Interviewer: The site on this target mixes greasy and polar surface: tryptophans, a leucine and an alanine sit close to an aspartate, a histidine and an asparagine. A binder has to cover the first group without leaving the second unsatisfied. The target is a SLAP domain-containing protein from Bacillaceae, and the binder is a nanobody. No assay stands behind this discussion: the structures are modelled, and every effect on binding is a model's prediction. Residues are numbered sequentially along each chain.

Target sequence: MQNLTFESAWSKTISNKDRKQIERAFSDAVFDTVNSIYLSPLWQAINHKNHLLITVLIHNTTQQDLSFHNTKMRYIEGNQIVAEHSFTIPSLVIEPQTSMPWTFIFPVDSMRIRAALKNGKLEIVDSE

Starting nanobody: QVQLQESGGGLVQPGGSLRLSCAASGLKGPDNTMSWYRQAPGKERELVATTDGGDQYTQYADSVKGRFTISRDNAKNTVSLQMNSLKPEDTAVYYCNLLGENESFFTQYWGQGTQVTVSS

Computed backbone of the complex, before any changes:
């Protein structure tokens, strides 16, 4: 029932190796309750501007489109909040029952501590 | 597919200099960051220097500031690392890294590494 899709720029540029890794993450995903949003970690890096790049597989298991408008997200390593930022991404709309990979870019001023890039996870902080 | 080829490693005396080079082929995409990392025996790989395509954003590890200079030739997609005043603690395998990104994704490529040994 859940579908895996790629945004068009992803489809045109993704390597076979990365596609297979994403497909494996999709097939391995387990949802203990339907009608929720899940984020499976994929990979991360720090770029030359010290931005934190977090790539996840977004699972929309709900019956509504998922969009990002002032959506607060938090990157956590262990018990520590490493970064927190609110995202508005007009081009990102995820249809019901659809999983899509995406990279969230955290600017330097959103960092609370230095990222170790080990055992991290990305969360959506509750909105009303 | 992107390929990275390092060259320029070797054995040098303390206080000496070496220049590493990394040529990238097969590049696609709008932006990329090229960096040098190093890994000494028994240690984790660490960032040494990084730069973007415009040389507007350069960063160095504190341990190499003032001694190492990263430079980039965008026409040839080549990054170089000039290493001066070398110390024994600079001994490591040096790796070229390319991070290609846009607004929604990124990917990384690594070279096979080149050995730098600083010994009297």
């Amino acid at each position: 029932m859940q579908n895996l899709t790629f945004e068009s720029a992803w489809s045109k540029t993704i390597s076979n190796k990365d596609r297979k890794q994403i497909e494996r993450a999709f097939s391995d995903a387990v949802f203990d309750t339907v009608n929720s949003i899940y984020l499976s970690p994929l990979w991360q890096a720090i770029n030359h501007k010290n931005h934190l790049l977090i790539t996840v597989l977004i699972h929309n298991t709900t019956q509504q489109d998922l969009s990002f408008h002032n959506t607060k997200m938090r990157y956590i390593e262990g018990n520590q909040i490493v970064a927190e930022h609110s995202f508005t991404i007009p081009s990102l709309v995820i249809e019901p029952q659809t999983s899509m990979p995406w990279t969230f870019i955290f600017p330097v001023d959103s960092m609370r501590i230095r990222a170790a890039l080990k055992n991290g996870k990305l969360e959506i902080v509750d909105s009303e | 597919q992107v390929q990275l080829q390092e060259s320029g490693g070797g054995l040098v005396q303390p206080g000496g200099s070496l220049r590493l080079s990394c040529a990238a082929s097969g590049l696609k995409g709008p932006d990329n960051t090229m960096s040098w990392y190093r890994q000494a025996p028994g240690k984790e790989r660490e960032l040494v220097a990084t730069t973007d395509g415009g040389d507007q954003y350069t960063q160095y590890a504190d341990s190499v500031k003032g001694r190492f200079t990263i430079s980039r030739d965008n026409a040839k997609n080549t990054v170089s690392l000039q290493m001066n005043s070398l110390k024994p603690e600079d001994t490591a395998v040096y790796y070229c890294n390319l991070l290609g990104e846009n607004e929604s994704f990124f990917t990384q490529y690594w070279g096979q590494g080149t050995q730098v040994t600083v010994s009297s």

How does the starting nanobody meet this surface?

Designer: Mostly through CDR3. In the model, the binder's F106 packs on the target's W43, Q44, A45, L53 and T103, and its backbone hydrogen-bonds to W43. F105 covers W10 and T13, while S104 pairs backbone to backbone with T103. At the edges, T107 hydrogen-bonds to D18, E101 to N47, and L99 touches L53. CDR1 and CDR2 gather around H48, using T33, T50, D52, Y57 and Q59.

Interviewer: The first candidate is E101Y/T107K, two CDR3 mutations. What happens?

Designer: It is predicted to be deleterious, so the starting design stays the reference. E101 gives up its hydrogen bond to the target's N47, and T107 its hydrogen bond to D18. The model places neither new side chain reliably. Lysine's positive charge could in principle suit D18, but here it doesn't rescue the pair, and the two effects can't be separated.

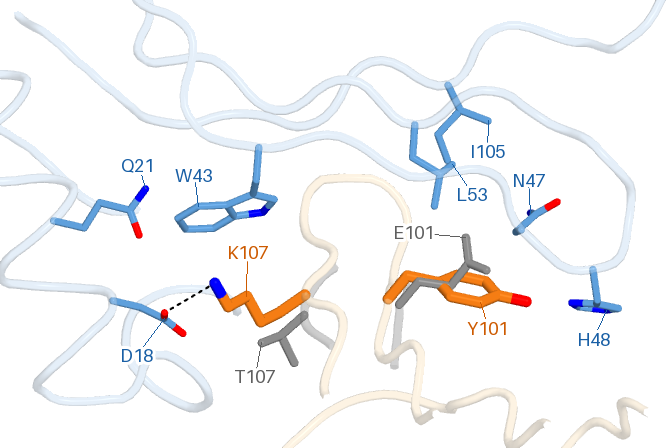
E101Y/T107K near the target's N47 and D18, with the old side chains gray, the new ones orange and the target's residues blue. Each close-up shows one of several predicted models, with close polar atoms joined by dashes; only those that persist from model to model count as bonds in the text.

Interviewer: Next is F106L, at the centre of CDR3. Leucine is also hydrophobic. Is that enough?

Designer: The complex is predicted to be destabilized, and F106 stays. The phenylalanine lies against W43, Q44, A45, L53 and T103 of the target, whereas the leucine has no dependable modelled position. A likely reason is that leucine lacks the flat aromatic ring that covers this mixed patch.

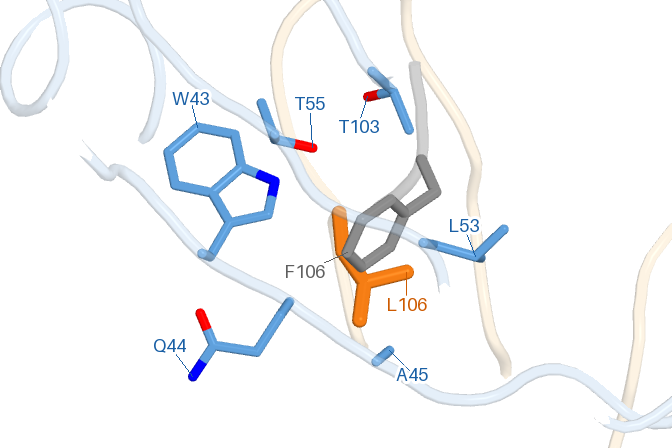
F106L laid onto the earlier design's pose, beside the target's W43, A45, L53 and T103.

Interviewer: L99F/T107R changes both ends of CDR3. L99 touches the target's L53, and T107 hydrogen-bonds to D18. What does the pair do?

Designer: This candidate is expected to be a stronger binder, and it becomes the reference with both mutations. F99 now reaches A45 and N47 as well as L53. R107 forms a salt bridge with D18 and packs on W43. The binder's E101 also gains contact with L53, though E44 loses its salt bridge with K118 and Q59 its hydrogen bond to H48. The larger ring and the new positive charge probably both suit their neighbours, but this candidate can't divide the credit.

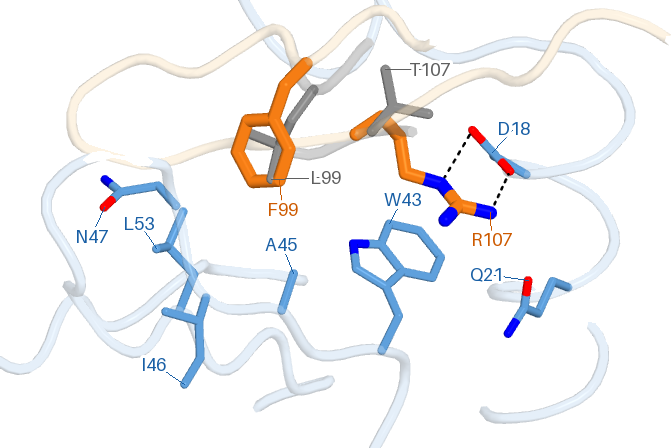
L99F/T107R, with F99 near the target's A45, N47 and L53, and R107 near D18 and W43.

Interviewer: From that reference, Y57L/R107P alters CDR2 and the new arginine. How does it fare?

Designer: Much worse: it is predicted to destabilize the complex strongly, and the reference is unchanged. Y57 had packed on the target's H48, and R107 had held D18 and W43. Neither replacement settles into a trustworthy pose. Proline has no charge to offer D18, which may be a large part of the loss, although Y57L is mixed in with it.

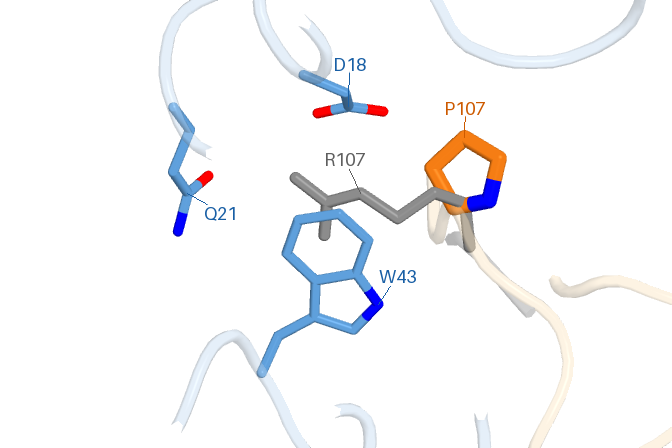
R107P laid onto the earlier design's pose, near the target's D18, Q21 and W43.

Interviewer: T33P/E101P puts a proline in CDR1 and another in CDR3. What is the effect?

Designer: A weaker binder is expected, and neither proline is kept. T33 packs on the target's H48, while E101 hydrogen-bonds to N47 and touches L53. The model is unsure where either proline goes. Proline's side chain can't replace the hydrogen bond to N47, which is a plausible cause, but the pair doesn't show which change matters.

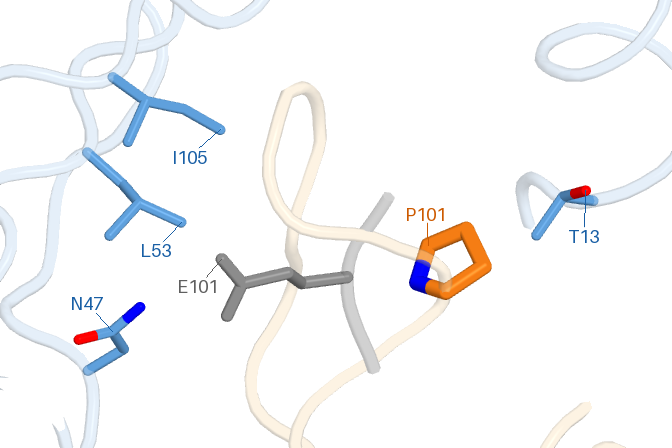
E101P laid onto the earlier design's pose, near the target's N47 and L53.

Interviewer: Now G29F/Y57D. One mutation adds a ring in CDR1, and the other swaps a CDR2 ring for a small acid.

Designer: The pair is predicted to be beneficial, and both mutations enter the reference. G29 had no lasting contact, while F29 packs on the target's T13. Y57 had packed on H48, and D57 touches nothing steadily. The added hydrophobic surface at 29 may help. Why losing the tyrosine's contact is tolerated isn't clear from the model, and the gain belongs to the pair.

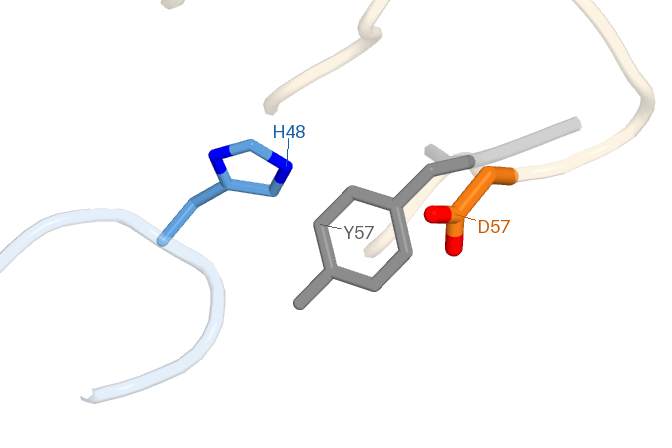
Y57D near the target's H48.

Interviewer: E103P is a single CDR3 mutation. E103 only skims the target's W102, T103 and I105. Does it matter?

Designer: It does, according to the prediction: the mutation is deleterious and is left out. P103 still grazes T103 and I105 but no longer W102. That is a small difference, and the contacts alone don't explain the result.

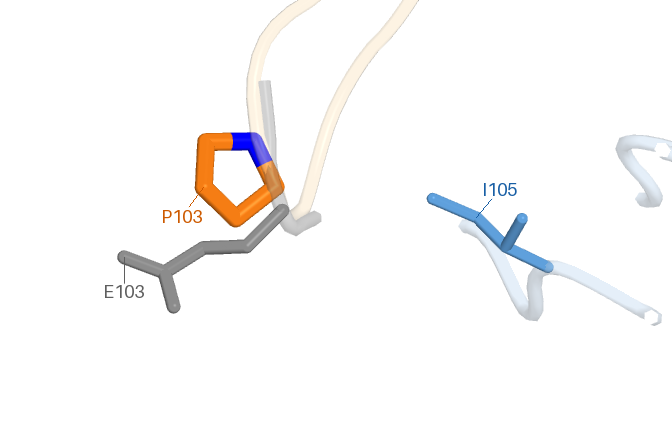
E103P beside the target's I105.

Interviewer: N102R/R107T adds one arginine in CDR3 and removes another. Is that an even trade?

Designer: No, the complex is predicted to be less stable, so N102 and R107 remain. R102 brushes A9 and T13 of the target, where N102 had brushed A9 and I105. T107 keeps a hydrogen bond to D18 but loses the salt bridge and the packing on W43. Losing the charge pair with D18 is the likelier reason, though N102R isn't isolated.

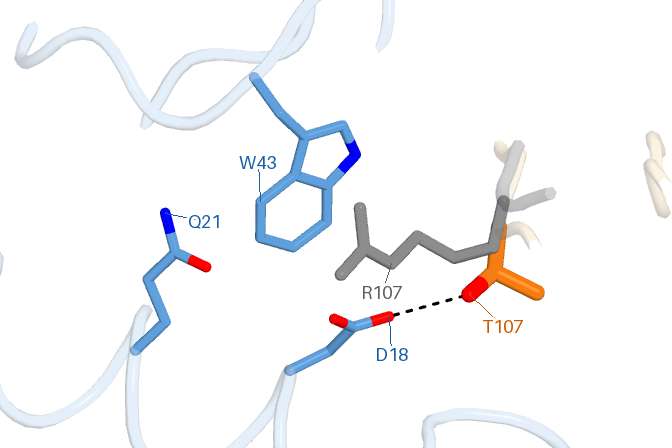
R107T near the target's D18, Q21 and W43.

Interviewer: F106L returns, this time as F106L/R107K in the improved reference. What comes out?

Designer: A much weaker binder is expected, and the reference holds. F106's broad packing and R107's contacts with D18 and W43 both give way to side chains the model can't place with confidence. F106L was also unfavorable in the starting design, so the smaller, non-aromatic side chain probably contributes. The lysine's share is unknown from this pair.

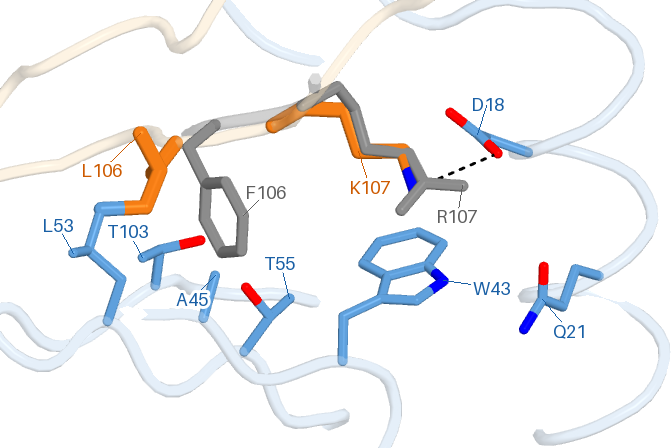
F106L/R107K near the target's D18, W43, A45, L53 and T103.

Interviewer: R107Q keeps a long polar side chain but drops the charge. Can glutamine do arginine's job?

Designer: It is predicted to be deleterious, and R107 stays. Q107 hydrogen-bonds to the target's S15 and D18, but the salt bridge and the packing on W43 are gone. F106 also loses its backbone hydrogen bond to W43, while E101 gains packing on N47. Since this is a single mutation, the loss does trace to position 107, most simply because glutamine is neutral beside an acid.

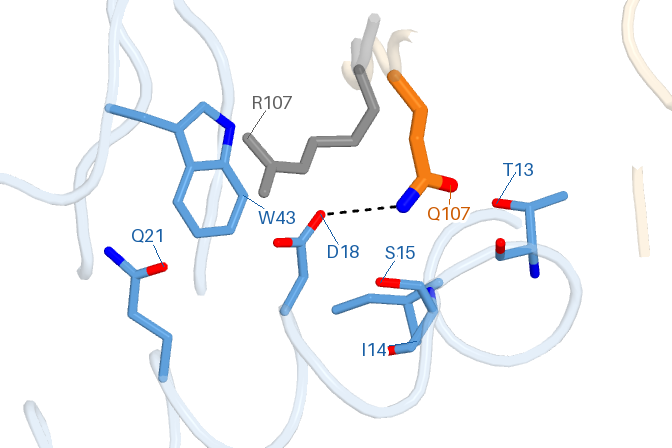
R107Q near the target's S15, D18 and W43.

Interviewer: Then R107K by itself, which keeps the positive charge.

Designer: Still a weaker binder by prediction, and the arginine is retained. K107 makes the same kinds of contact as R107: a salt bridge with the target's D18, and packing on D18 and W43. The modelled contacts therefore don't explain the drop. They do show that a positive charge at 107 isn't the whole story.

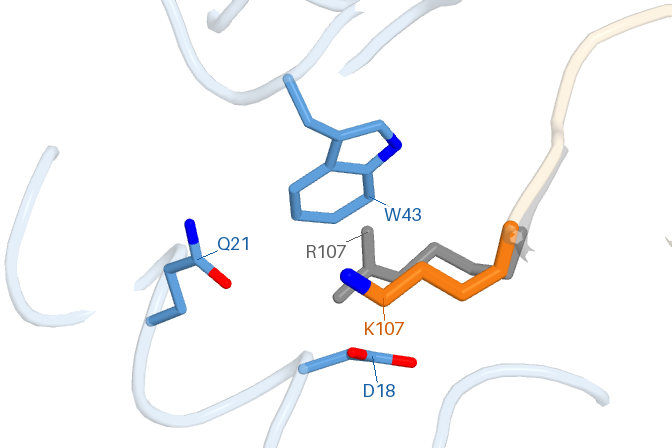
R107K near the target's D18, Q21 and W43.

Interviewer: F106G removes the side chain at 106 altogether. How costly is that?

Designer: Very: it is predicted to destabilize the complex strongly, and F106 stays. The phenylalanine's packing on W43, Q44, A45, L53 and T103 of the target has no substitute, because glycine has no side chain to offer. The model doesn't place G106 reliably either. Lost hydrophobic contact is the natural inference.

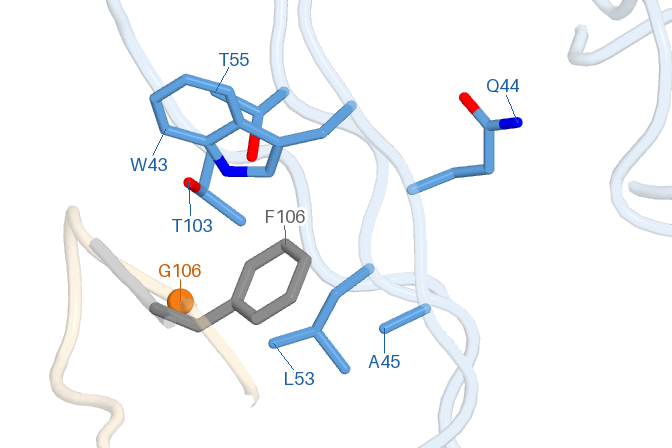
F106G near the target's W43, Q44, A45, L53 and T103.

Interviewer: D52K/S104H pairs a charge reversal in CDR2 with a larger side chain in CDR3. What does the model say?

Designer: The candidate is expected to bind less well, and neither mutation is adopted. K52 only skims the target's H48. H104 gains a hydrogen bond to E7 and keeps its backbone bond to W10, but the backbone pairing with T103 disappears. T33's hydrogen bond to H48 and E101's contacts with N47 and L53 go too. The bulkier histidine may disturb the loop, though D52K could also contribute.

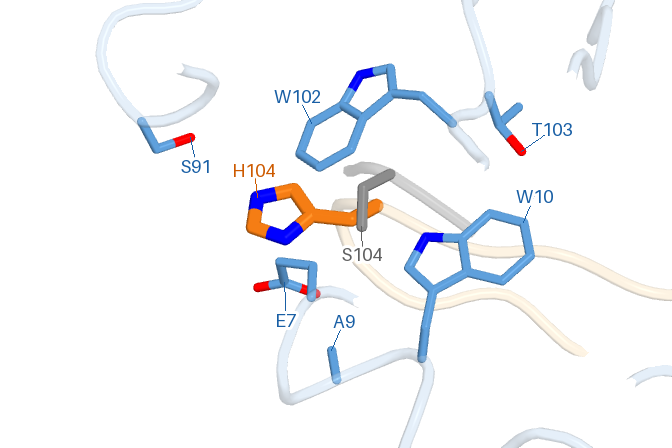
S104H near the target's E7, W10, W102 and T103.

Interviewer: F29H revisits CDR1, where F29 packs on the target's T13.

Designer: It is predicted to be neutral, so the reference keeps F29. H29 only grazes T13, and T33 loses its hydrogen bond to H48, yet the prediction hardly moves. Contact at this edge seems to count for little, at least between these two side chains.

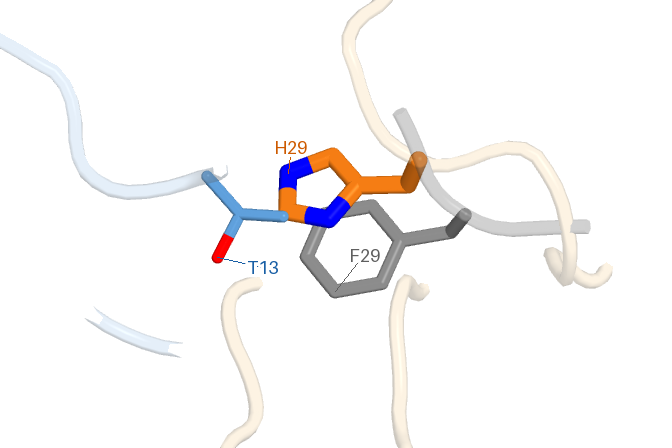
F29H beside the target's T13.

Interviewer: T33P now comes alone, without E101P. Does it change anything?

Designer: No clear change is predicted, and T33 is kept. P33 still packs on the target's H48 but can't supply the threonine's hydrogen bond, and K28 loses its packing on T13. Set beside the earlier double proline, this points suspicion at E101P, with the caution that the two were judged in different references.

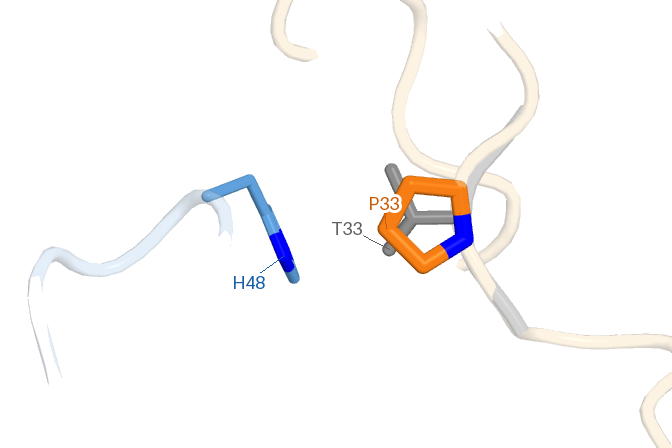
T33P against the target's H48.

Interviewer: G100R places a long, charged side chain in CDR3, where G100 makes no steady contact.

Designer: It is predicted to stabilize the complex, and R100 joins the reference. R100 itself only brushes the target's T13. Elsewhere, the binder's E44 forms a salt bridge with R114 and T50 packs on H48, while K28's packing on T13 and T33's hydrogen bond to H48 are lost. The opposite charges of E44 and R114 may help, but the arginine's own contacts don't account for the gain.

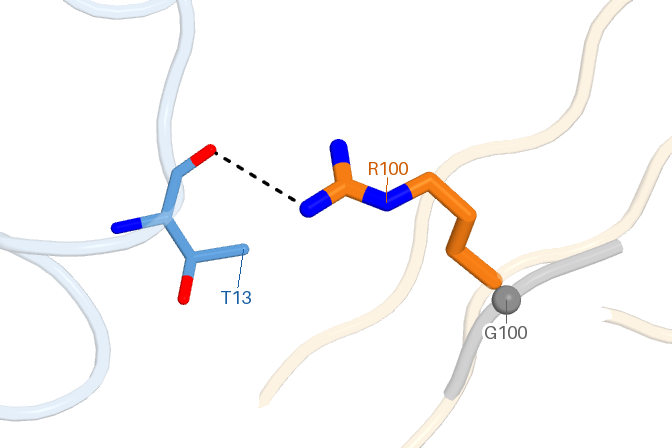
G100R beside the target's T13.

Interviewer: T58I/E103P brings back the proline at 103 and adds a hydrophobic mutation in CDR2. Does the new background help it?

Designer: The pair is predicted to be deleterious, and the reference doesn't change. I58, like T58, has no steady contact with the target. P103 skims W102 and T103 but loses I105, while S104 gains a hydrogen bond to E7. E103P was also unfavorable alone, so it is the likelier source, though the contacts don't show why and T58I is untested by itself.

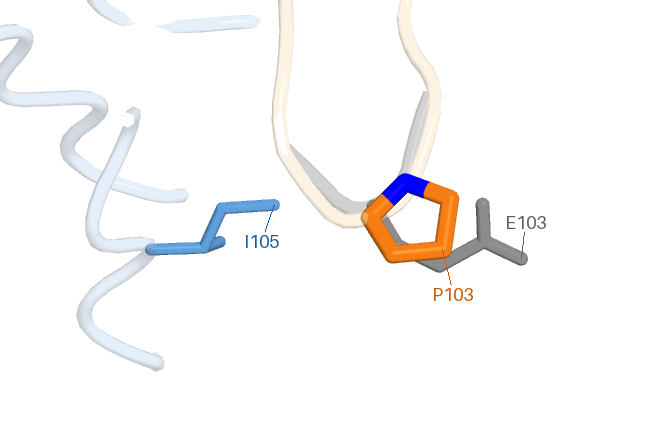
E103P beside the target's I105.

Interviewer: And F99H, which replaces one ring with a more polar one?

Designer: A much weaker binder is expected, and F99 remains. The phenylalanine packs on the target's A45, N47 and L53. H99 turns to H48 instead, packing on it and hydrogen-bonding to it. The binder's L47 also packs on H48, and S104 gains a hydrogen bond to E7, but these don't compensate. The probable reason is that polar histidine is a poor replacement for phenylalanine against A45 and L53.

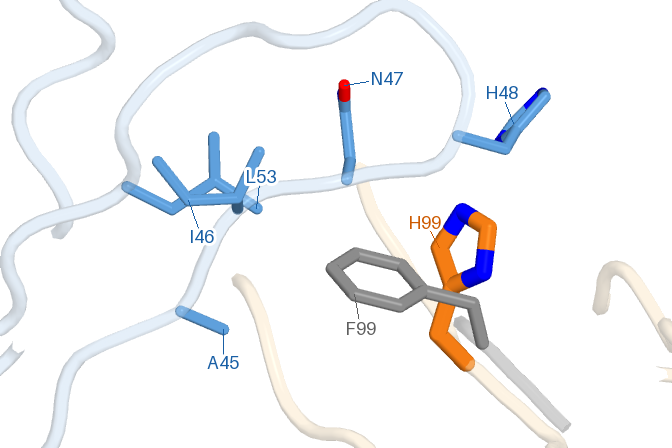
F99H near the target's A45, N47, H48 and L53.

Interviewer: Which design stands as the best overall?

Designer: The reference carrying G29F/Y57D/L99F/G100R/T107R. It is predicted to be a far stronger binder than the starting nanobody, with moderate confidence in the modelled interface.

Final nanobody: QVQLQESGGGLVQPGGSLRLSCAASGLKFPDNTMSWYRQAPGKERELVATTDGGDQDTQYADSVKGRFTISRDNAKNTVSLQMNSLKPEDTAVYYCNLFRENESFFRQYWGQGTQVTVSS

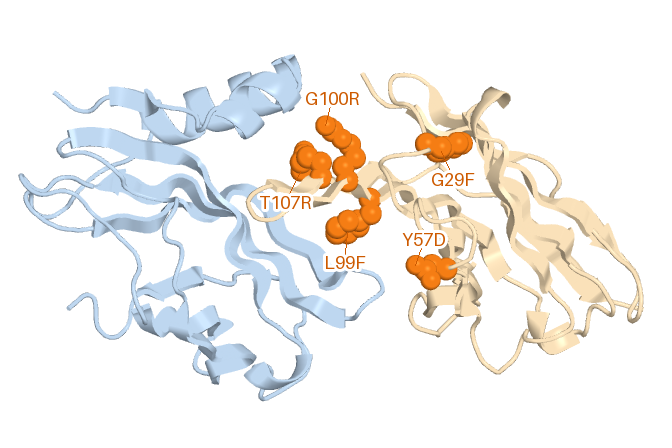
The whole final complex, with the target pale blue, the binder pale orange and the side chains that differ from the start shown as orange spheres.

Interviewer: So what does this target want from a binder?

Designer: The predictions favor a CDR3 that carries most of the interface. Position 106 wants phenylalanine against the target's W43, A45 and L53: glycine is strongly unfavorable, and leucine is unfavorable both alone and in a pair. Position 99 also favors phenylalanine, over histidine by a wide margin. Its advantage over the original leucine was seen only together with T107R.

Position 107 favors arginine, facing D18 and W43. Glutamine and even lysine are predicted to be worse as single changes, and threonine and proline fared badly in pairs. S104 is worth keeping for its backbone pairing with T103, and E101 for its contacts with N47 and L53, though the evidence at both comes only from paired mutations. Proline at 103 is best avoided, and arginine at 100 is favored, even though direct contacts explain neither.

Around H48 and T13 the demands look looser. Proline at 33 and histidine at 29 are each predicted to be neutral, and aspartate at 57 is accepted alongside F29. The predictions therefore favor protecting the aromatic and charged contacts of CDR3 first, and treating CDR1 as the freer place to vary.